The target is a DUF2285 domain-containing protein from Mesorhizobium: MPEIPPYEDSPPNVDAITDYDWRHRITYLRLFDAARDGADWREAVEIIFGFDVDAHPERAKRIYDSHLARARWMSEVGYRYLVQGRFVQ

The starting binder is a nanobody of 125 residues: QVQLQESGGGLVQAGGSLRLSCAASGRIDGNYIIGWFRKAPGKEREFVAAINLEFGTTYYADSVKGRFAFSRDNAKNTVYLQMNSLKPEDTAVYYCVALNFDGTSGSEIKVSLYWGQGTQVTVSS

Predicted complex (target, then binder):
């Protein structure tokens, strides 16, 4: 029985970590790992989001592509914060 | 509070190897990025390498790619930077940094950055 945080078809596409991103950190990690391991995107969407791919295949693809792209951005954002000096200790 | 202790610096001939370690003490939760910066005489501090402990991704400055590599000790809160094929231009004080994302407050992300005290690496020609 999934208790997936409420999600949108696409995460915010901004150059900063958002509250949405924080709430979905585990979702991003699961997508990132699944893609690295070569998992079928349909299966990933059904398992991770609990979304019926056969019922809404175009929407499922949007959910997958947008969240995977954001997951990859999330995997790099710490590096960018360090090199761009976006904060001072 | 998190404290970082670097070790493994020293004097080595060009072509040699050193392994730096960064040991963290205090509370380290989740989303930590561990990184290394270096400061050489007459140069600005520069990024060397980073590892995202949650995603496992690593990043290296172009000048060190293929020569430097991260590893981790499963039993300790320690990361290592293996430095191979060292060159005189690698001479610097190397600082470990830790960056933690502590969640959001409204639309803002909370980020904490911790610095070690530095370890000297000297590569003779």
């Amino acid at each position: 029985m999934p208790e997936i945080p409420p999600y949108e078809d696409s995460p915010p596409n901004v150059d900063a970590i958002t509250d949405y991103d924080w709430r979905h950190r585990i979702t991003y990690l699961r997508l990132f790992d699944a893609a690295r391991d070569g998992a079928d995107w349909r299966e990933a969407v059904e398992i991770i989001f609990g979304f019926d791919v056969d019922a809404h295949p175009e929407r499922a693809k949007r959910i997958y592509d947008s969240h995977l792209a954001r997951a990859r951005w999330m995997s790099e954002v710490g590096y960018r914060y360090l090199v761009q000096g976006r904060f001072v200790q | 509070q998190v404290q970082l202790q670097e070790s493994g610096g020293g004097l080595v001939q060009a072509g040699g190897s050193l392994r730096l370690s960064c040991a963290a003490s205090g509370r380290i939760d989740g989303n930590y990025i561990i990184g290394w910066f270096r400061k050489a005489p007459g140069k600005e501090r520069e990024f060397v390498a980073a590892i995202n402990l949650e995603f496992g991704t690593t990043y290296y400055a172009d000048s060190v790619k293929g020569r430097f590599a991260f590893s981790r000790d499963n039993a300790k809160n320690t990361v290592y930077l293996q430095m191979n094929s060292l060159k005189p231009e690698d001479t610097a004080v190397y600082y470990c940094v830790a960056l933690n994302f502590d969640g959001t407050s409204g639309s803002e992300i909370k980020v904490s950055l911790y610095w070690g005290q530095g370890t000297q690496v000297t590569v003779s020609s």

Numbering runs sequentially along each chain and follows no antibody scheme. All structures and outcomes here are computational predictions, untested by experiment.

The site is mostly helical. The binder's CDR2 places Phe55 among target Tyr28, Leu29, Phe32, Met74 and Ser75, while framework residues Phe37 and Phe47 cover target Tyr79, Leu82 and Val83. CDR3 stretches from target Ile17 and Trp22 across to Tyr81 and Phe87. Each round modifies the current lead, initially the starting nanobody, and replacements carry forward only if the variant improves on it.

Round 1 tries Phe55→Met in CDR2, which is predicted to diminish binding. Methionine reaches most of the same target residues, exchanging Met74 for Ala71, and two CDR3 residues lose contacts elsewhere. A flexible chain probably fills this partly aromatic pocket less well than a flat ring.

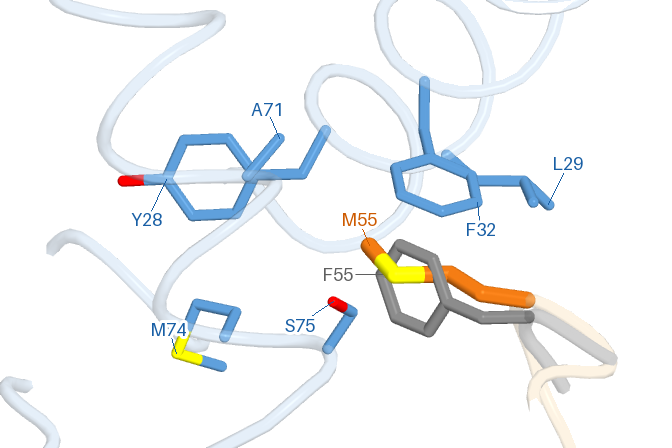
Phe55→Met, with the old side chain in gray, the new one in orange and target residues, including Tyr28, Leu29 and Phe32, in blue. In every panel, a dashed line is a polar contact in that particular model; the text counts only contacts that most of the models share.

Round 2 tests Phe55→Leu, and the predicted effect is strongly negative. Where phenylalanine had a defined pocket, the leucine variant cannot be placed reliably on the target. Hydrophobicity alone seems insufficient here.

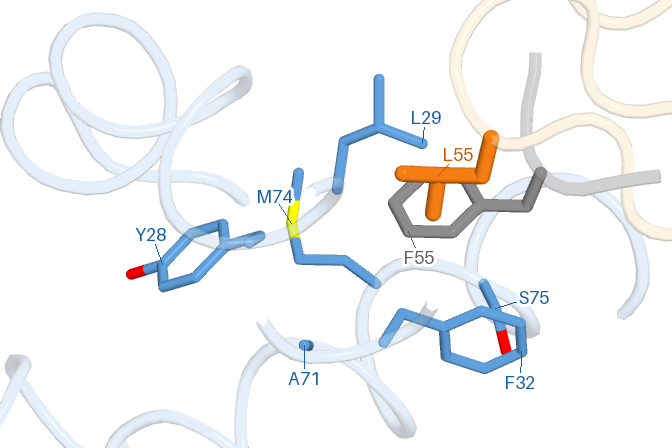
Phe55→Leu beside target Tyr28, Phe32 and Met74.

Round 3 combines Phe55→Trp, Tyr59→Leu, Val97→Pro and Asp102→Glu. The set is predicted to be very harmful, and no dependable complex emerges. Tryptophan may overfill the pocket, or proline may distort the strand that holds Val97 against target Leu82, but the causes cannot be separated.

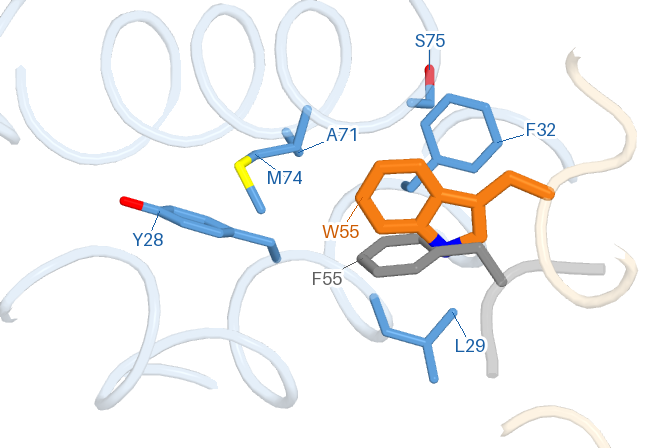
Phe55→Trp with target Leu29, Phe32 and Ala71.

Round 4 makes Ser107→Gly and Leu113→Val in CDR3, a pair predicted to boost binding greatly. Position 107 goes from grazing target Ile17 to grazing Asp19, and valine rests on target Phe87 as leucine did. Binder Glu54 gains contact with target Leu29, while binder Thr104 stops packing against Asp19. These small shifts do not explain so large a gain, though glycine's flexibility or valine's preference for strands might help CDR3 settle. Both replacements enter the current lead.

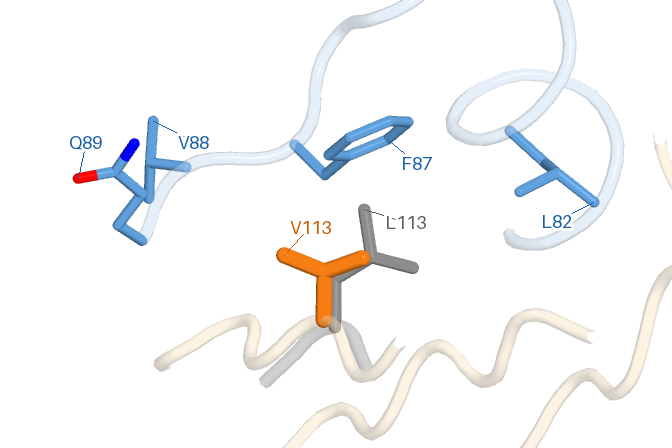
Leu113→Val near target Phe87, Val88 and Gln89.

Round 5 pairs Phe55→His with Ile109→Tyr and is predicted to diminish binding sharply. The binder's placement becomes uncertain. Histidine brings polarity to a largely nonpolar pocket, and tyrosine adds bulk where isoleucine fitted against target Ile17, Thr18 and Trp22. Either could be responsible.

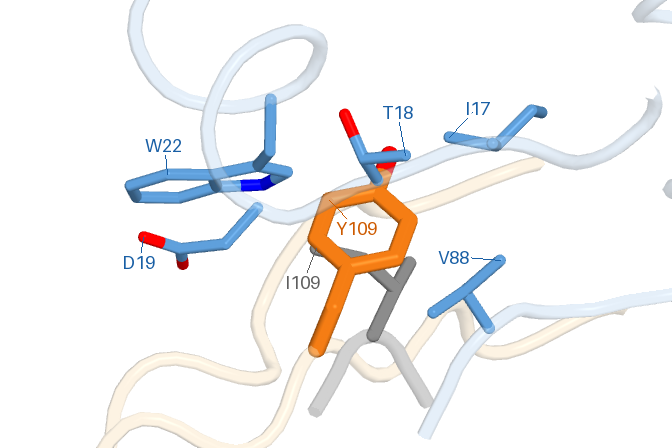
Ile109→Tyr with target Ile17, Thr18 and Trp22.

Round 6 introduces Ile33→Val, Glu54→Phe, Phe101→Met and Gly103→Leu. Together they are predicted to be harmless but no help, so the current lead stands. Val33 keeps the contact with target Gly78, Phe54 spreads from target Leu29 onto Arg25 and Ile26, and Leu103 meets target Asp19. Met101, however, gives up target Gly78 and Tyr81 for Val77. The gains and losses may cancel.

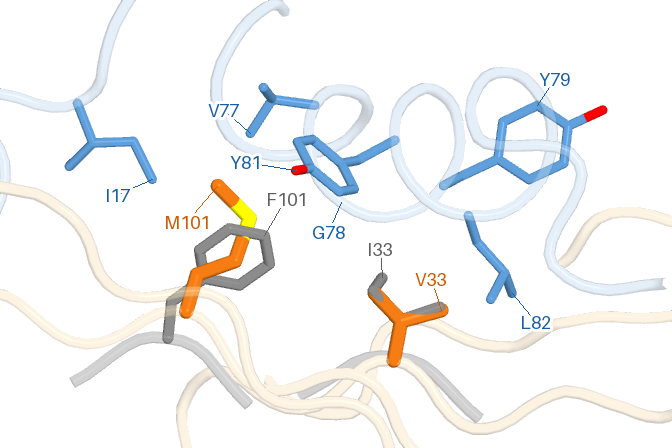
Phe101→Met and Ile33→Val with target Ile17, Val77, Gly78 and Tyr81.

Round 7 brings Tyr59→Phe, Leu99→Val, Phe101→Val and Asp102→Glu, and the predicted effect is negative. Val99 no longer reaches target Tyr81 or Phe87, and Val101 retains only target Ile17. Binder positions 59 and 57 also lose their hydrogen bonds to the backbone of target Ser75. Thinner packing by the two short valines is a plausible cause, though neither is tested alone.

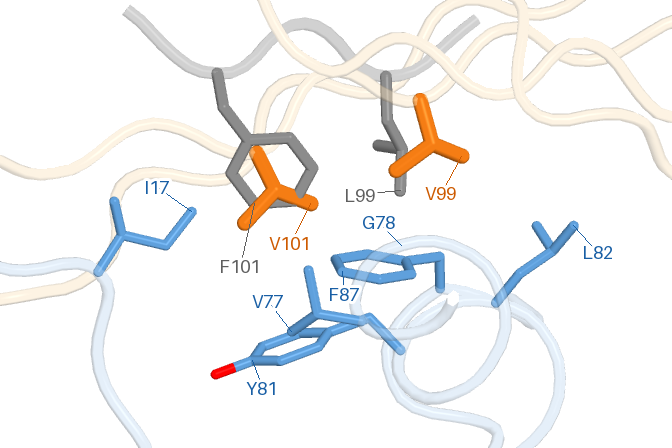
Phe101→Val and Leu99→Val with target Ile17, Tyr81, Leu82 and Phe87.

Round 8 applies Gly30→Arg, Gly35→Ala, Thr57→Gly and Val97→Gly, which are predicted to be severely harmful. No trustworthy binding arrangement is found. The new glycines remove side chains that lay against target Phe32 and Leu82, and they may also loosen the nanobody's own strands.

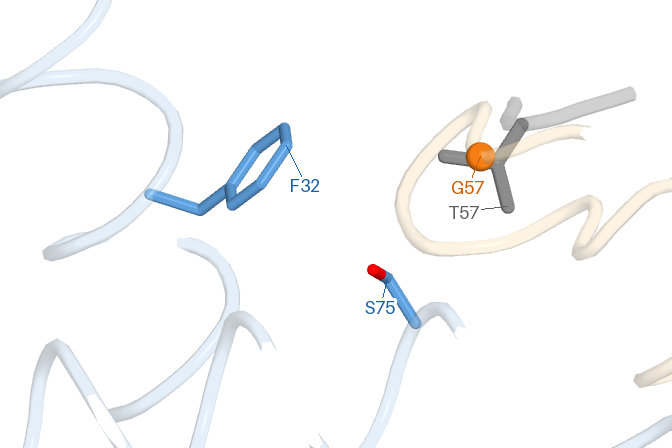
Thr57→Gly beside target Phe32 and Ser75.

Round 9 tests Gly35→Arg, Asn52→Arg, Phe55→Ile and Phe101→Ile. Binding is predicted to diminish greatly, with the complex too uncertain to show new contacts. Two aromatic rings leave the interface, and two long, charged side chains arrive near target Leu82 and Met74, where there may be little room.

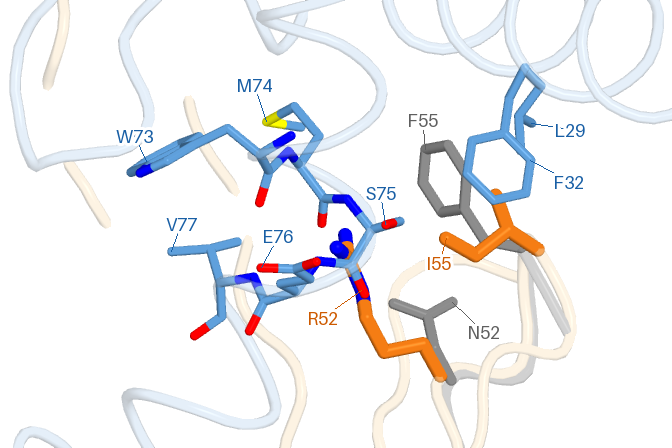
Phe55→Ile and Asn52→Arg, overlaid on the earlier design's pose, with target Phe32, Met74 and Ser75.

Round 10 joins Ala50→Tyr with Leu99→Tyr, and the predicted effect is heavily negative. The variant has no clear position on the target. Both original residues lie near target Leu82, so two large rings could crowd that surface.

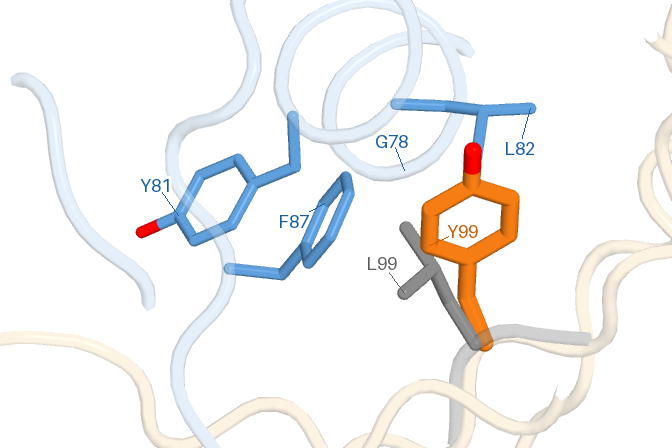
Leu99→Tyr, superimposed on the earlier design's pose, with target Tyr81, Leu82 and Phe87.

Round 11 tries Leu99→Phe with Gly107→Lys. The pair is predicted to be very harmful and leaves the binding geometry unresolved. Phenylalanine may fit poorly in leucine's place among target Tyr81, Leu82 and Phe87, while lysine could restrict the loop.

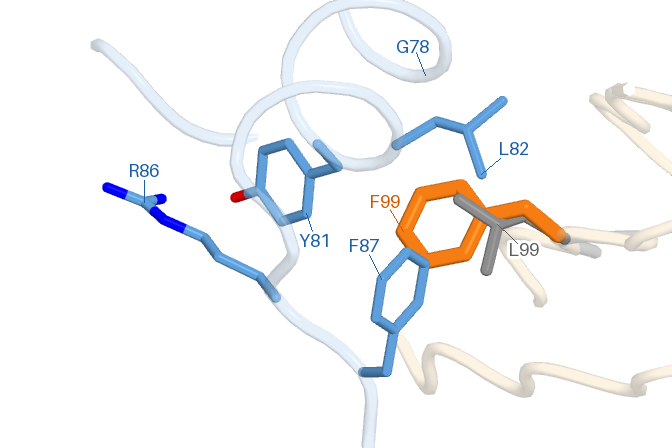
Leu99→Phe among target Gly78, Tyr81, Leu82 and Phe87.

Round 12 combines Phe101→Met, Gly103→Leu, Lys110→Ile and Val113→Leu, and is predicted to diminish binding. Met101 trades target Gly78 and Tyr81 for Trp22, which Leu103 also contacts, while position 110 still has no lasting partner. Position 113 shifts from target Phe87 to Tyr81, and binder Leu99 loses Phe87 too. Because the replacements at 101 and 103 were tolerated in round 6, suspicion falls on the other two, one of which partly undoes round 4.

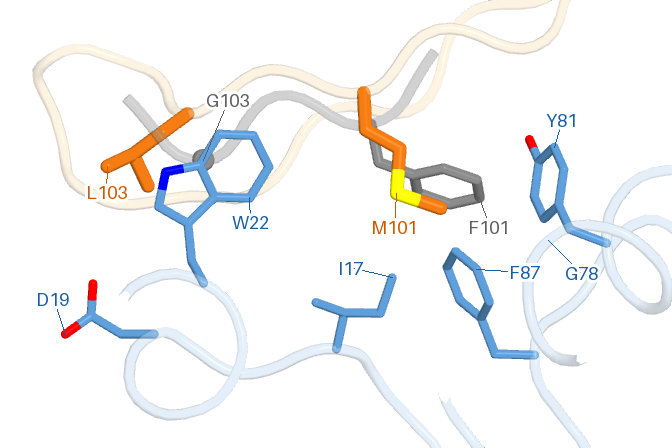
Phe101→Met and Gly103→Leu with target Ile17, Asp19 and Trp22.

Round 13 makes Gly35→Ala, Phe55→Ile, Gly103→Leu and Thr104→Ile. The predicted effect is strongly negative, with no reliable interface to inspect. Of the four original residues, only Phe55 does more than brush the target, which makes its loss a likely contributor.

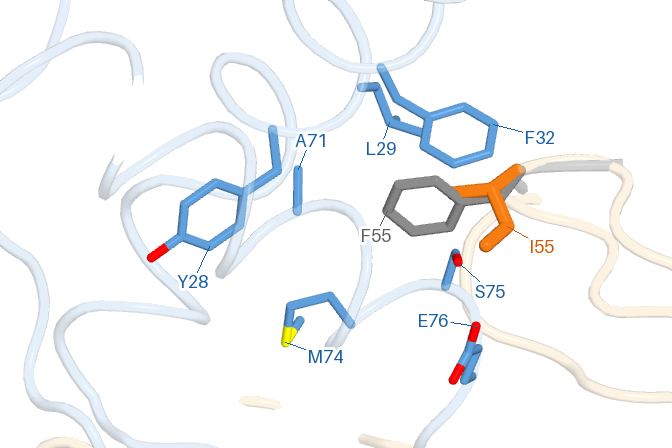
Phe55→Ile, laid over the earlier design's pose, with target Tyr28, Leu29 and Phe32.

Round 14 tests Leu99→Phe alone, and it is predicted to be severely harmful. The binder again lacks a convincing placement, so this replacement can do its damage without the lysine of round 11. The space between target Tyr81, Leu82 and Phe87 apparently suits leucine's branched shape better than a broad, rigid ring.

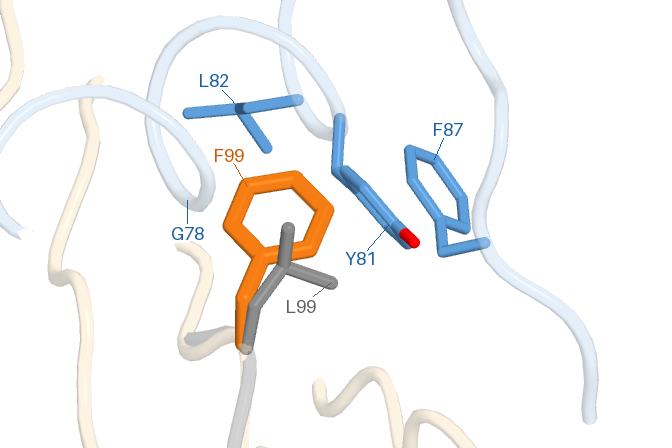
Leu99→Phe, set onto the earlier design's pose, beside target Tyr81, Leu82 and Phe87.

Round 15 introduces Ile33→Val, Glu54→Leu, Gly103→Arg and Val111→Ala, which together are predicted to boost binding. Val33 and Leu54 preserve contacts with target Gly78 and Leu29, respectively. Where glycine only skimmed target Trp22, Arg103 forms a salt bridge with target Asp19. Ala111 stays against target Tyr81 and Phe87, and both it and binder Val113 gain backbone hydrogen bonds with target Val88, perhaps because the smaller side chain lets the chains approach. The credit cannot be divided, and all four join the current lead.

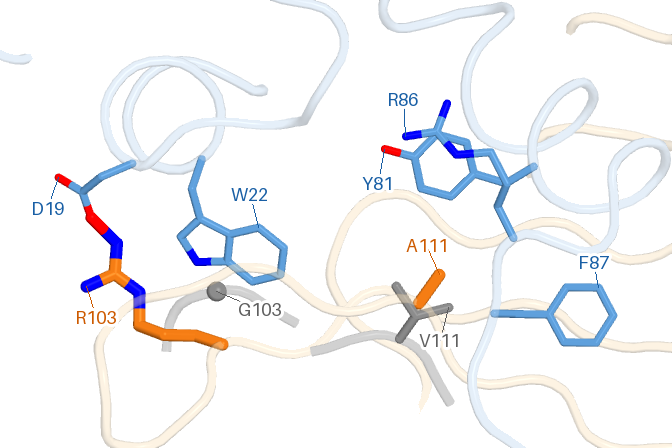
Val111→Ala and Gly103→Arg with target Asp19, Trp22, Tyr81 and Phe87.

Round 16 tries Asn31→Gly in CDR1, and the predicted effect is neutral. A hydrogen bond to the backbone of target Met74 disappears, and binder Leu99 exchanges target Tyr81 for Gly78. That bond seems to add little, but without a gain the current lead keeps Asn31.

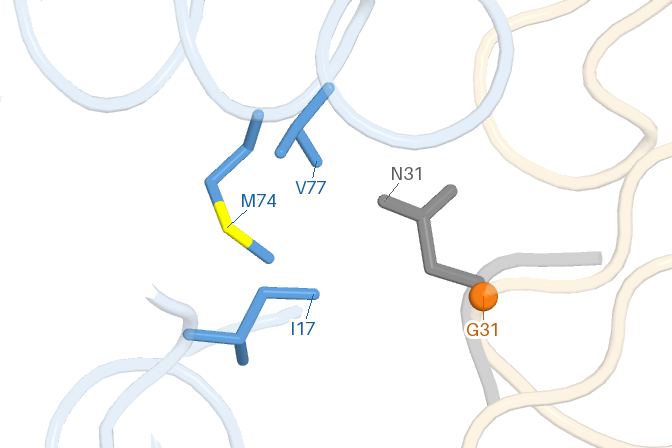
Asn31→Gly near target Met74 and Val77.

Round 17 makes Tyr59→Ile in CDR2, which is predicted to be helpful and is kept. Isoleucine still lies against target Glu76 and Tyr79, although both position 59 and binder Thr57 lose their hydrogen bonds to target Ser75. Binder Asn31 switches its hydrogen bond from target Met74 to Arg25, and binder Leu99 adds Gly78. Compact nonpolar packing may matter more at position 59 than the hydroxyl's bond.

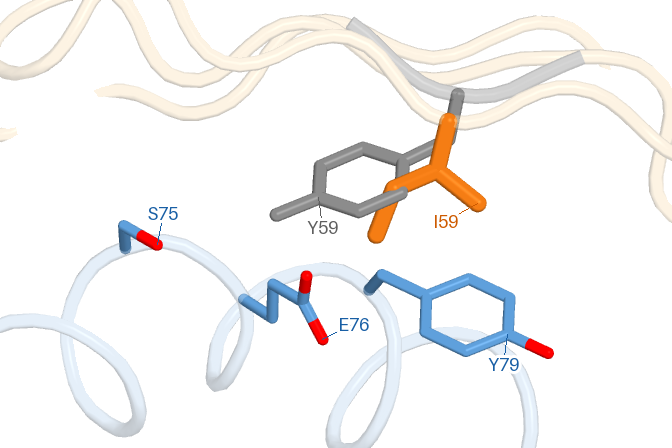
Tyr59→Ile beside target Ser75, Glu76 and Tyr79.

The best design overall carries Ile33→Val, Glu54→Leu, Tyr59→Ile, Gly103→Arg, Ser107→Gly, Val111→Ala and Leu113→Val. Its interface is modelled with confidence, and it is predicted to bind far better than the starting nanobody.

Its sequence is: QVQLQESGGGLVQAGGSLRLSCAASGRIDGNYVIGWFRKAPGKEREFVAAINLLFGTTIYADSVKGRFAFSRDNAKNTVYLQMNSLKPEDTAVYYCVALNFDRTSGGEIKASVYWGQGTQVTVSS

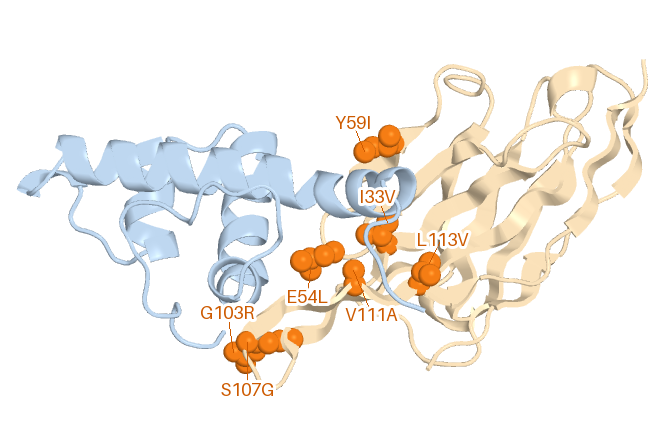
The whole final complex, with the target in pale blue, the binder in pale orange and side chains that differ from the start as orange spheres.

For this target, the predictions favor closely fitted hydrophobic side chains at two binder positions above all: phenylalanine at 55, facing target Tyr28, Leu29 and Phe32, and leucine at 99, facing target Leu82 and Phe87. Around these, binder Phe37, Phe47 and Val97 cover the helix bearing target Leu82, Phe101 and Ile109 cover target Ile17, and isoleucine is preferred to tyrosine at 59. On the evidence of grouped replacements, they also favor arginine at 103 opposite target Asp19, glycine at 107, and small nonpolar residues at 111 and 113, where the backbone pairs with target Val88. They argue against other side chains at 55, aromatic rings at 99, and combinations that strip away packing at 57, 97, 99 or 101.